# Designing a minibinder against FlaF

The target is the bacterial flagellar biosynthesis regulatory protein FlaF.

Target sequence: MLKAARQLQEVQANWNGPDRNMYKALLFNRRLWTIFMSAMEAEDNPNPLDIRQNIANIGVFVMKQTIEMQMDPDPAKLKSLIDINCHIAAGLSGRS

Starting binder: SFRAIYRLQLGLYRAWVRKYGRDPAFGRHLQDIRDALVAFRRNLREHPDDHRGHFDHVMRIFELFFDLLEAAMENWFRRNN

Predicted complex (target, then binder):
């Protein structure tokens, strides 16, 4: 999650229109979210159901935002993706 | 809910048709997405408790959108060489 956020932050910070780095960062992020969503849907997942459902709903939003960003590139759209990844990473890494 | 996700994906499809529907290079991709949305709606109607199936439809439709976006990206970069 944090690596994907850093890649998106670099795209936002160096914004000069859509380029291959933008598409590569978006591709990397959505592939991670595809894996993450599939893991949360697995019947043997040990996380509480409410956490799994929240992550799945956030994942759908990530997919929607990614599609819209690639349709009509706008550096402002990167902020929501970056913020989501950072928030989820914080939740996973230290909130016992 | 899966019905809300279906409506979200249908909205994305309609937006995509508005933007790229006249370009024959994307006709097959748009047809595949439309067919997948029809299948998802049928699954929701005929098998309302098949939540695993609903999730699989959601993920398949997103993958088809990303196939279309990859094609659009390659077309865009080819034209801007």
């Amino acid at each position: 999650m944090l690596k994907a956020a850093r890649q998106l932050q670099e795209v936002q910070a160096n914004w000069n229109g859509p380029d291959r780095n933008m598409y590569k960062a978006l591709l990397f992020n959505r592939r991670l979210w595809t894996i993450f969503m599939s893991a949360m849907e697995a019947e043997d997942n040990p996380n509480p159901l409410d956490i799994r459902q929240n992550i799945a709903n956030i994942g759908v939003f990530v997919m929607k935002q990614t599609i819209e960003m690639q349709m009509d590139p706008d550096p402002a759209k990167l902020k929501s993706l970056i913020d989501i990844n950072c928030h989820i990473a914080a939740g996973l890494s230290g909130r016992s | 809910s899966f019905r809300a996700i279906y409506r979200l994906q249908l909205g994305l499809y309609r937006a995509w048709v508005r933007k790229y529907g006249r370009d024959p290079a994307f006709g097959r991709h748009l047809q595949d997405i439309r067919d997948a949305l029809v299948a998802f709606r049928r699954n929701l109607r005929e098998h309302p408790d098949d939540h695993r199936g609903h999730f699989d439809h959601v993920m398949r439709i997103f993958e088809l959108f990303f196939d279309l976006l990859e094609a659009a990206m390659e077309n865009w970069f080819r034209r801007n060489n």

Every structure and binding outcome here is a computed prediction, not a measurement.

## Mutant 1

What happens to predicted binding if we introduce R52E and E74P into the starting binder?

Result: It stays about the same. Binder R52 only grazes target E41, A42 and E43, and its replacement puts a negative charge near E43. Proline at 74 gives up a salt bridge to target R20, which suggests that this bridge is dispensable. The starting binder remains the working design.

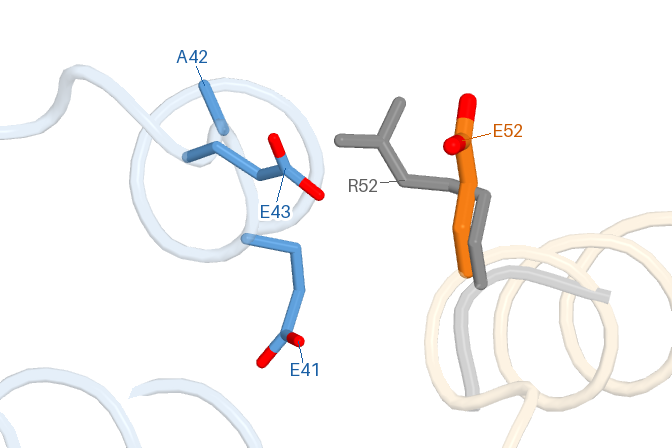
R52E beside target E41, A42 and E43, with the old side chain gray, the new one orange and target residues blue. The close-ups each come from a single predicted structure, whose polar contacts are dashed; the description keeps to bonds found in a majority of the models.

## Mutant 2

Do F62L, E63V and F77L together favour or disfavour binding?

Result: They are predicted to disfavour it. The smaller binder L62 reaches target G59, V60 and M63 but loses I67. V63 cannot keep the salt bridge to target R30, and L77 retains R20 while losing D19 and Y23. The pose shifts, loosening the packing of binder F55 and M59. No single mutation can be blamed, and none is kept.

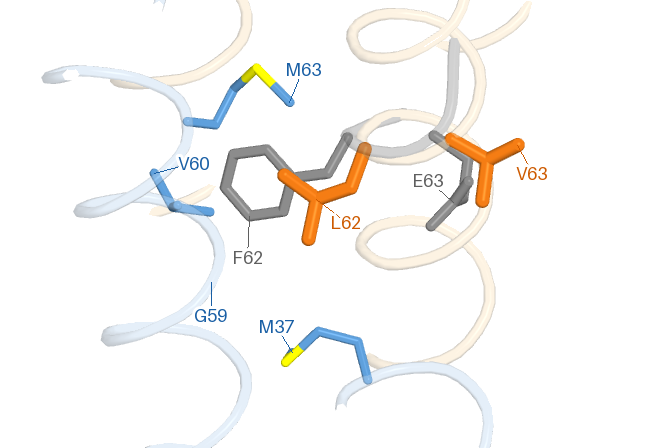
F62L and E63V near target M37, G59, V60 and M63, with the old binder laid onto the new pose.

## Mutant 3

Is the I5T, H51R mutant better, worse or tied in predicted binding?

Result: Better. In helix 3, binder H51 hardly reaches target E41. The longer, positive arginine forms a salt bridge with it, lies against L49 and Q53, and hydrogen-bonds to Q53. In helix 1, T5 meets target V60 as isoleucine does. The bridge from binder E74 to target R20 disappears. Arginine offers the more visible explanation, but either mutation may contribute, and both enter the working design.

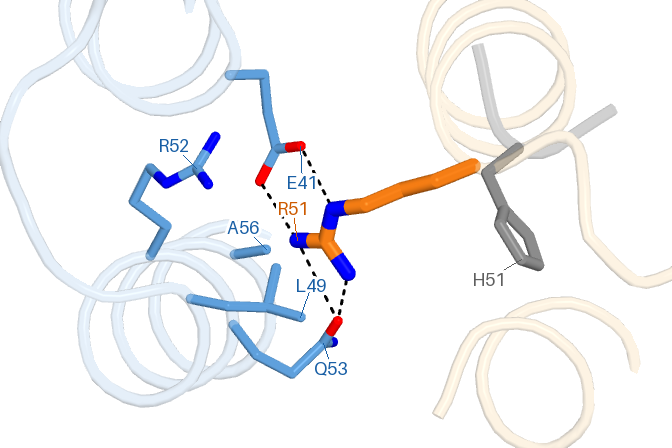
H51R among target E41, L49, R52, Q53 and A56.

## Mutant 4

Is R51E a neutral change as far as binding goes?

Result: No, it is predicted to be detrimental. Glutamate loses the arginine's contacts with target E41, L49 and Q53 and finds no lasting replacement, plausibly because it is shorter and shares the charge of E41. This lone mutation shows that binder R51 matters in the model, and the arginine stays.

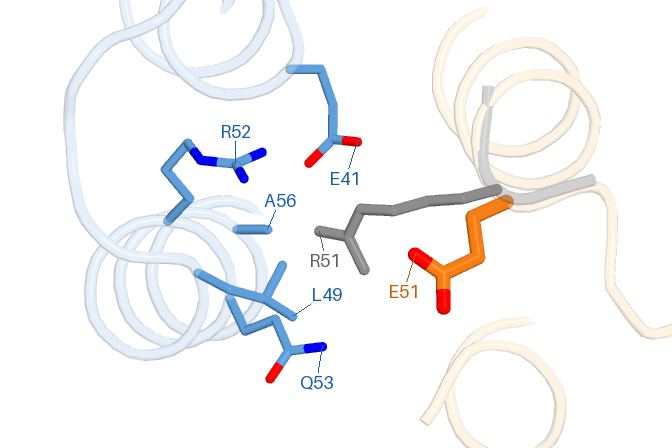
R51E among target E41, L49, R52, Q53 and A56.

## Mutant 5

Say we engineer V58T into the binder: gain, loss or no real change?

Result: A predicted gain. Threonine resembles valine in size but swaps a methyl group for a hydroxyl. Either residue at this helix 3 position only brushes target V60, so the contacts do not explain the improvement. T58 joins the working design.

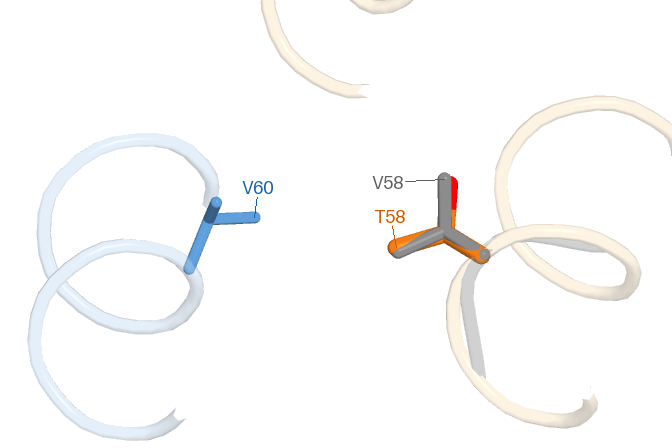
V58T beside target V60.

## Mutant 6

If we introduce A15G and M59L, what happens to modelled binding?

Result: It stays roughly level. Binder G15 loses a marginal touch on target M71, while L59 keeps T34 but lets go of M37. Binder L8 and L12 also lose some packing. These losses appear tolerable, but the working design is unchanged.

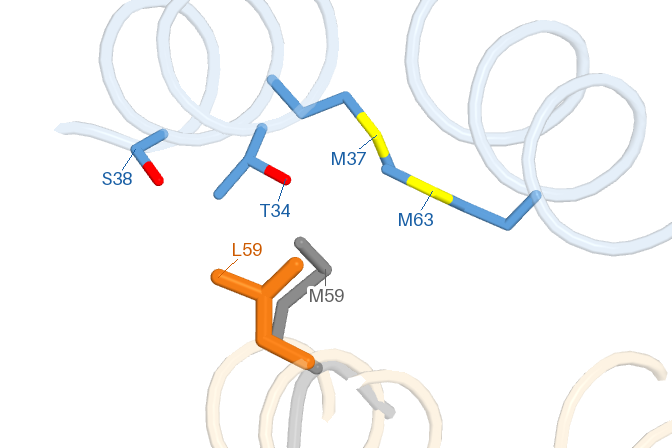
M59L near target T34, M37, S38 and M63.

## Mutant 7

Does F66S favour or disfavour binding to the target?

Result: It disfavours predicted binding. The ring of binder F66 spreads across target R30, M63, T66 and I67. Small, polar serine reaches only R30, and its new hydrogen bond there seems a poor trade for the lost hydrophobic surface, even with binder W76 now touching target D19. F66 stays.

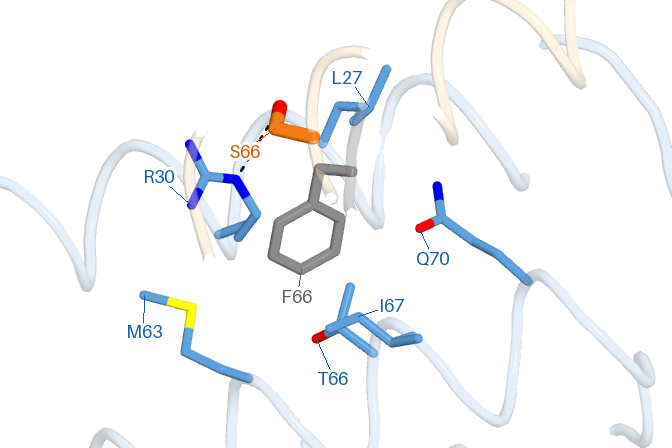
F66S among target L27, R30, M63, T66, I67 and Q70.

## Mutant 8

Which tag fits the F2V, M59F, F66W mutant: better, worse or tie?

Result: Far worse, by prediction. Binder position 2 moves from target A56 to Q53, F59 trades T34 for S38 and E41, and W66 loses I67. The pose shifts, and binder R51 loses its salt bridge to target E41. The bulkier side chains may push helix 3 out of place, though their effects cannot be separated from F2V. All are discarded.

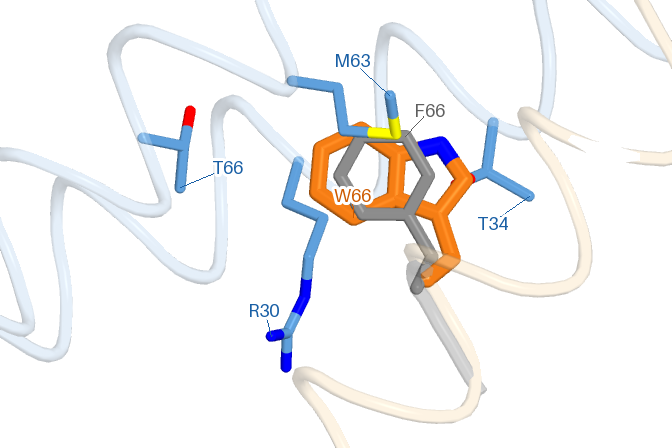
F66W near target R30, T34, M63 and T66, with the old binder laid onto the new pose.

## Mutant 9

Are F62A and F77W, taken together, neutral for binding?

Result: No, they are predicted to be highly detrimental. In the working design, binder F62 covers target V60, M63 and I67, and F77 rests on D19 and R20. The mutant cannot be placed reliably, so its contacts are unknown. Alanine probably leaves a hydrophobic gap, but the larger tryptophan may also hurt. Neither is kept.

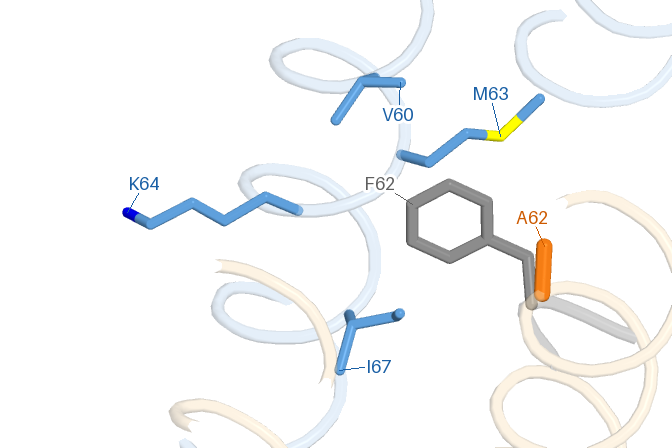
F62A near target V60, M63, K64 and I67, with the mutant laid onto the earlier design's pose.

## Mutant 10

Suppose the binder receives S1L, R52I and L69M: gain, loss or no real change?

Result: A large predicted loss. Binder L1 settles on target N57 and I52 on E43, while M69 exchanges M71 for T66 and adds a backbone hydrogen bond to Q70. Elsewhere, binder L8 and L12 lose packing, and R51 loses its hydrogen bond to target Q53. The new contacts may come at the expense of more useful ones. The working design stands.

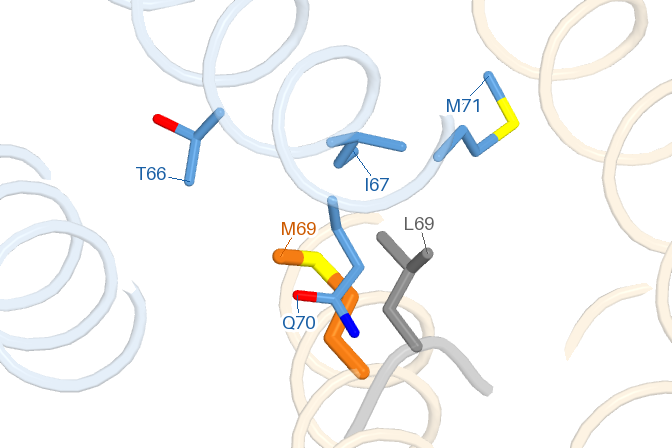
L69M beside target T66, I67, Q70 and M71.

## Mutant 11

What happens to binding when we introduce R51K and F77R?

Result: Predicted binding decreases sharply. Binder K51 keeps the positive charge yet holds no stable contact, suggesting that arginine's reach and broad hydrogen-bonding head matter too. Binder R77 replaces ring packing on target D19 and R20 with a like charge near R20. Both may hurt, and both are dropped.

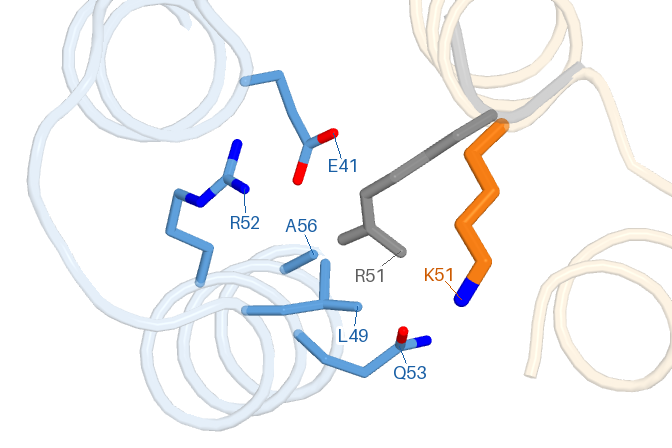
R51K among target E41, L49, R52, Q53 and A56.

## Mutant 12

Do T5I and R51H favour or disfavour binding?

Result: They strongly disfavour it in the model. These restore the starting residues, now alongside T58. Binder H51 hydrogen-bonds to target E41 but lacks the salt bridge and the contacts with L49 and Q53. Binder I5 still meets target V60, while L8 and L12 lose some packing. The result agrees with mutant 3, and T5 and R51 remain.

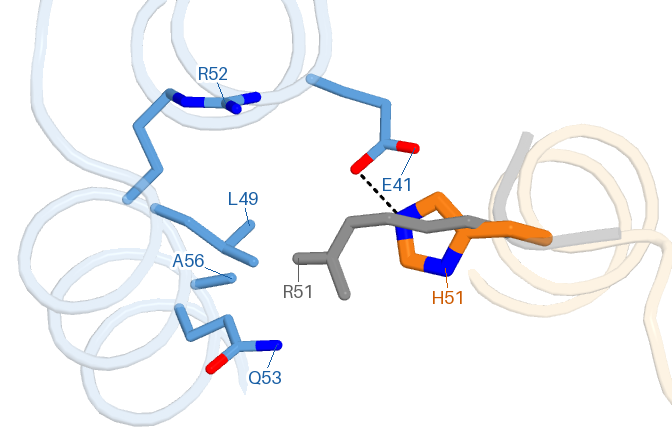
R51H among target E41, L49, R52, Q53 and A56.

## Mutant 13

Would you tag the F65M, M73R mutant as better, worse or a tie?

Result: Better in predicted binding. Both helix 3 positions keep their target partners, M65 against I67 and R73 against Y23. Binder F66 gains target Q70, while L8 and L12 lose contacts. Arginine can lie favourably along a tyrosine ring, but the contacts give no clear cause for the gain. Both mutations are carried forward.

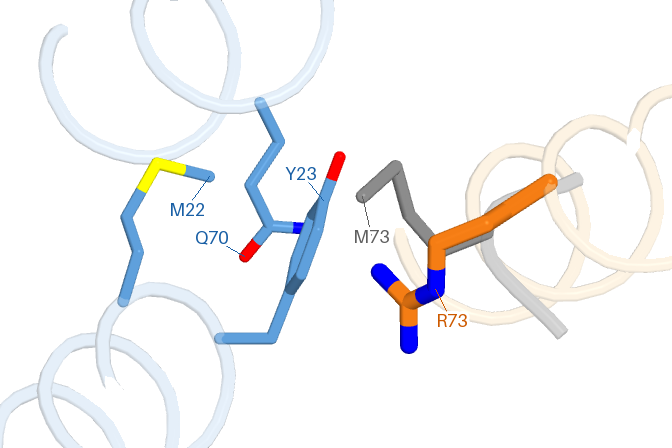
M73R near target M22, Y23 and Q70.

## Mutant 14

Is the combination of L8I, R51D and L69I neutral for binding?

Result: No, it is computed to be very detrimental. Binder I8 still touches target K64, and I69 touches I67 and now Q70. Short, negative D51 loses all the arginine's contacts, a likely cause given mutant 4, although it is not isolated here. Contacts gained by binder L12, K19 and F66 do not rescue the mutant, which is set aside.

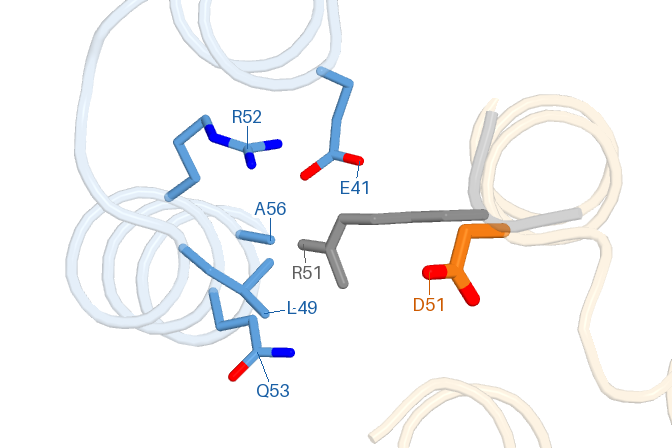
R51D among target E41, L49, R52, Q53 and A56.

## Mutant 15

Say we put T5L into the binder: gain, loss or no real change?

Result: A large loss in predicted binding. Leucine still lies against target V60, but binder F2 loses A56, and R51 loses L49 and its hydrogen bond to Q53. A larger side chain here may unseat neighbouring contacts, which would also fit the poorer showing of designs with I5. T5 stays.

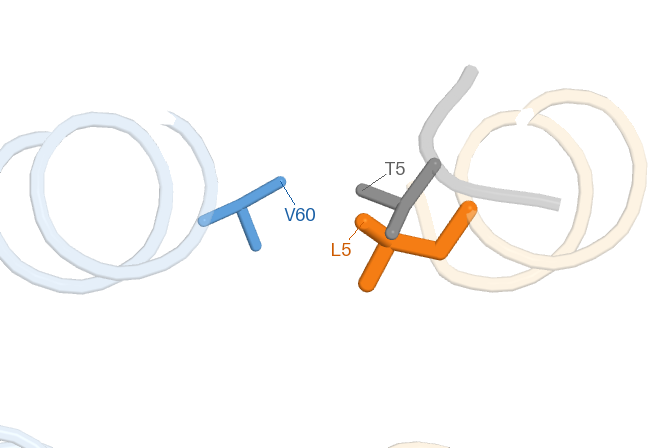
T5L beside target V60.

## Mutant 16

With W16M, K19S and D32F introduced, what happens to binding?

Result: Predicted binding increases. In helix 1, the slimmer M16 keeps target M71 but releases I67, and S19, like the lysine, only skims M71. Position 32 in helix 2 has no persistent target contact either way. Binder L8 regains target V60, and L12 regains K64 and I67, while E63 loses its bridge to R30 and F66 loses Q70. Helix 1 may sit more snugly, though no single mutation can be credited. All are kept.

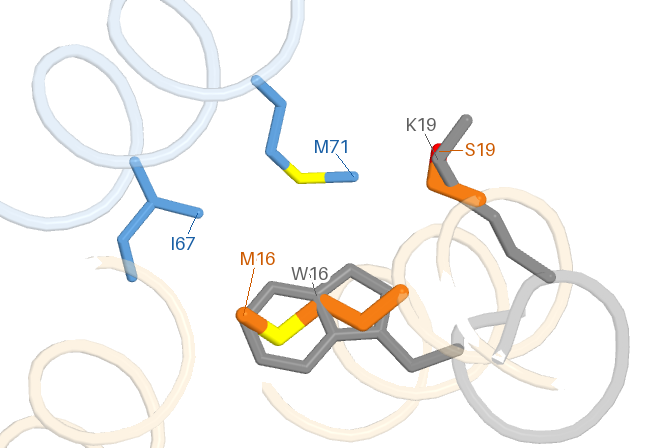
W16M and K19S near target I67 and M71.

## What FlaF wants from a binder

Mutant 16 is the best design overall, with a confidently modelled interface and far better predicted binding than the start. It carries I5T, W16M, K19S, D32F, H51R, V58T, F65M and M73R.

Final binder: SFRATYRLQLGLYRAMVRSYGRDPAFGRHLQFIRDALVAFRRNLREHPDDRRGHFDHTMRIFELMFDLLEAARENWFRRNN

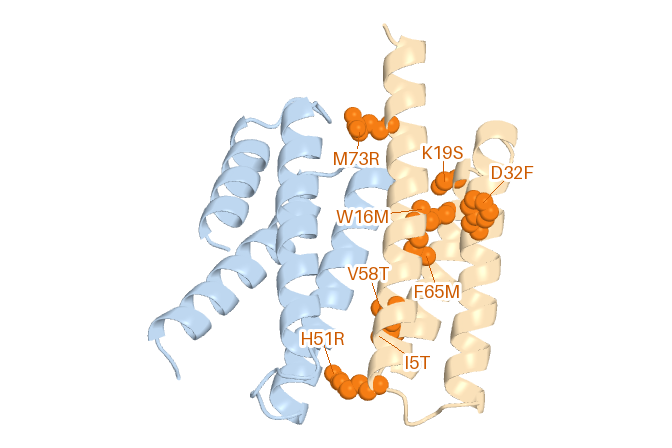
The final complex, with the target pale blue, the binder pale orange and side chains that differ from the start as orange spheres.

The predictions favour a hydrophobic core, with binder F62 and F66 covering the target patch around V60, M63 and I67. Binder L8, L12, M16, M65 and L69 extend it towards target K64, Q70 and M71, while binder F55 and M59 cover the region around M37. At the edge, they favour arginine at binder position 51, engaging target E41, L49 and Q53, and a small threonine at position 5. Threonine is also preferred at 58, for reasons the contacts leave open.

The predictions disfavour an acid at 51, leucine at 5 and serine at 66. Combinations that shrink F62, enlarge F66 or put lysine or histidine at 51 also fare worse. The starting salt bridges to target R20 and R30 appear expendable, since the best design has neither.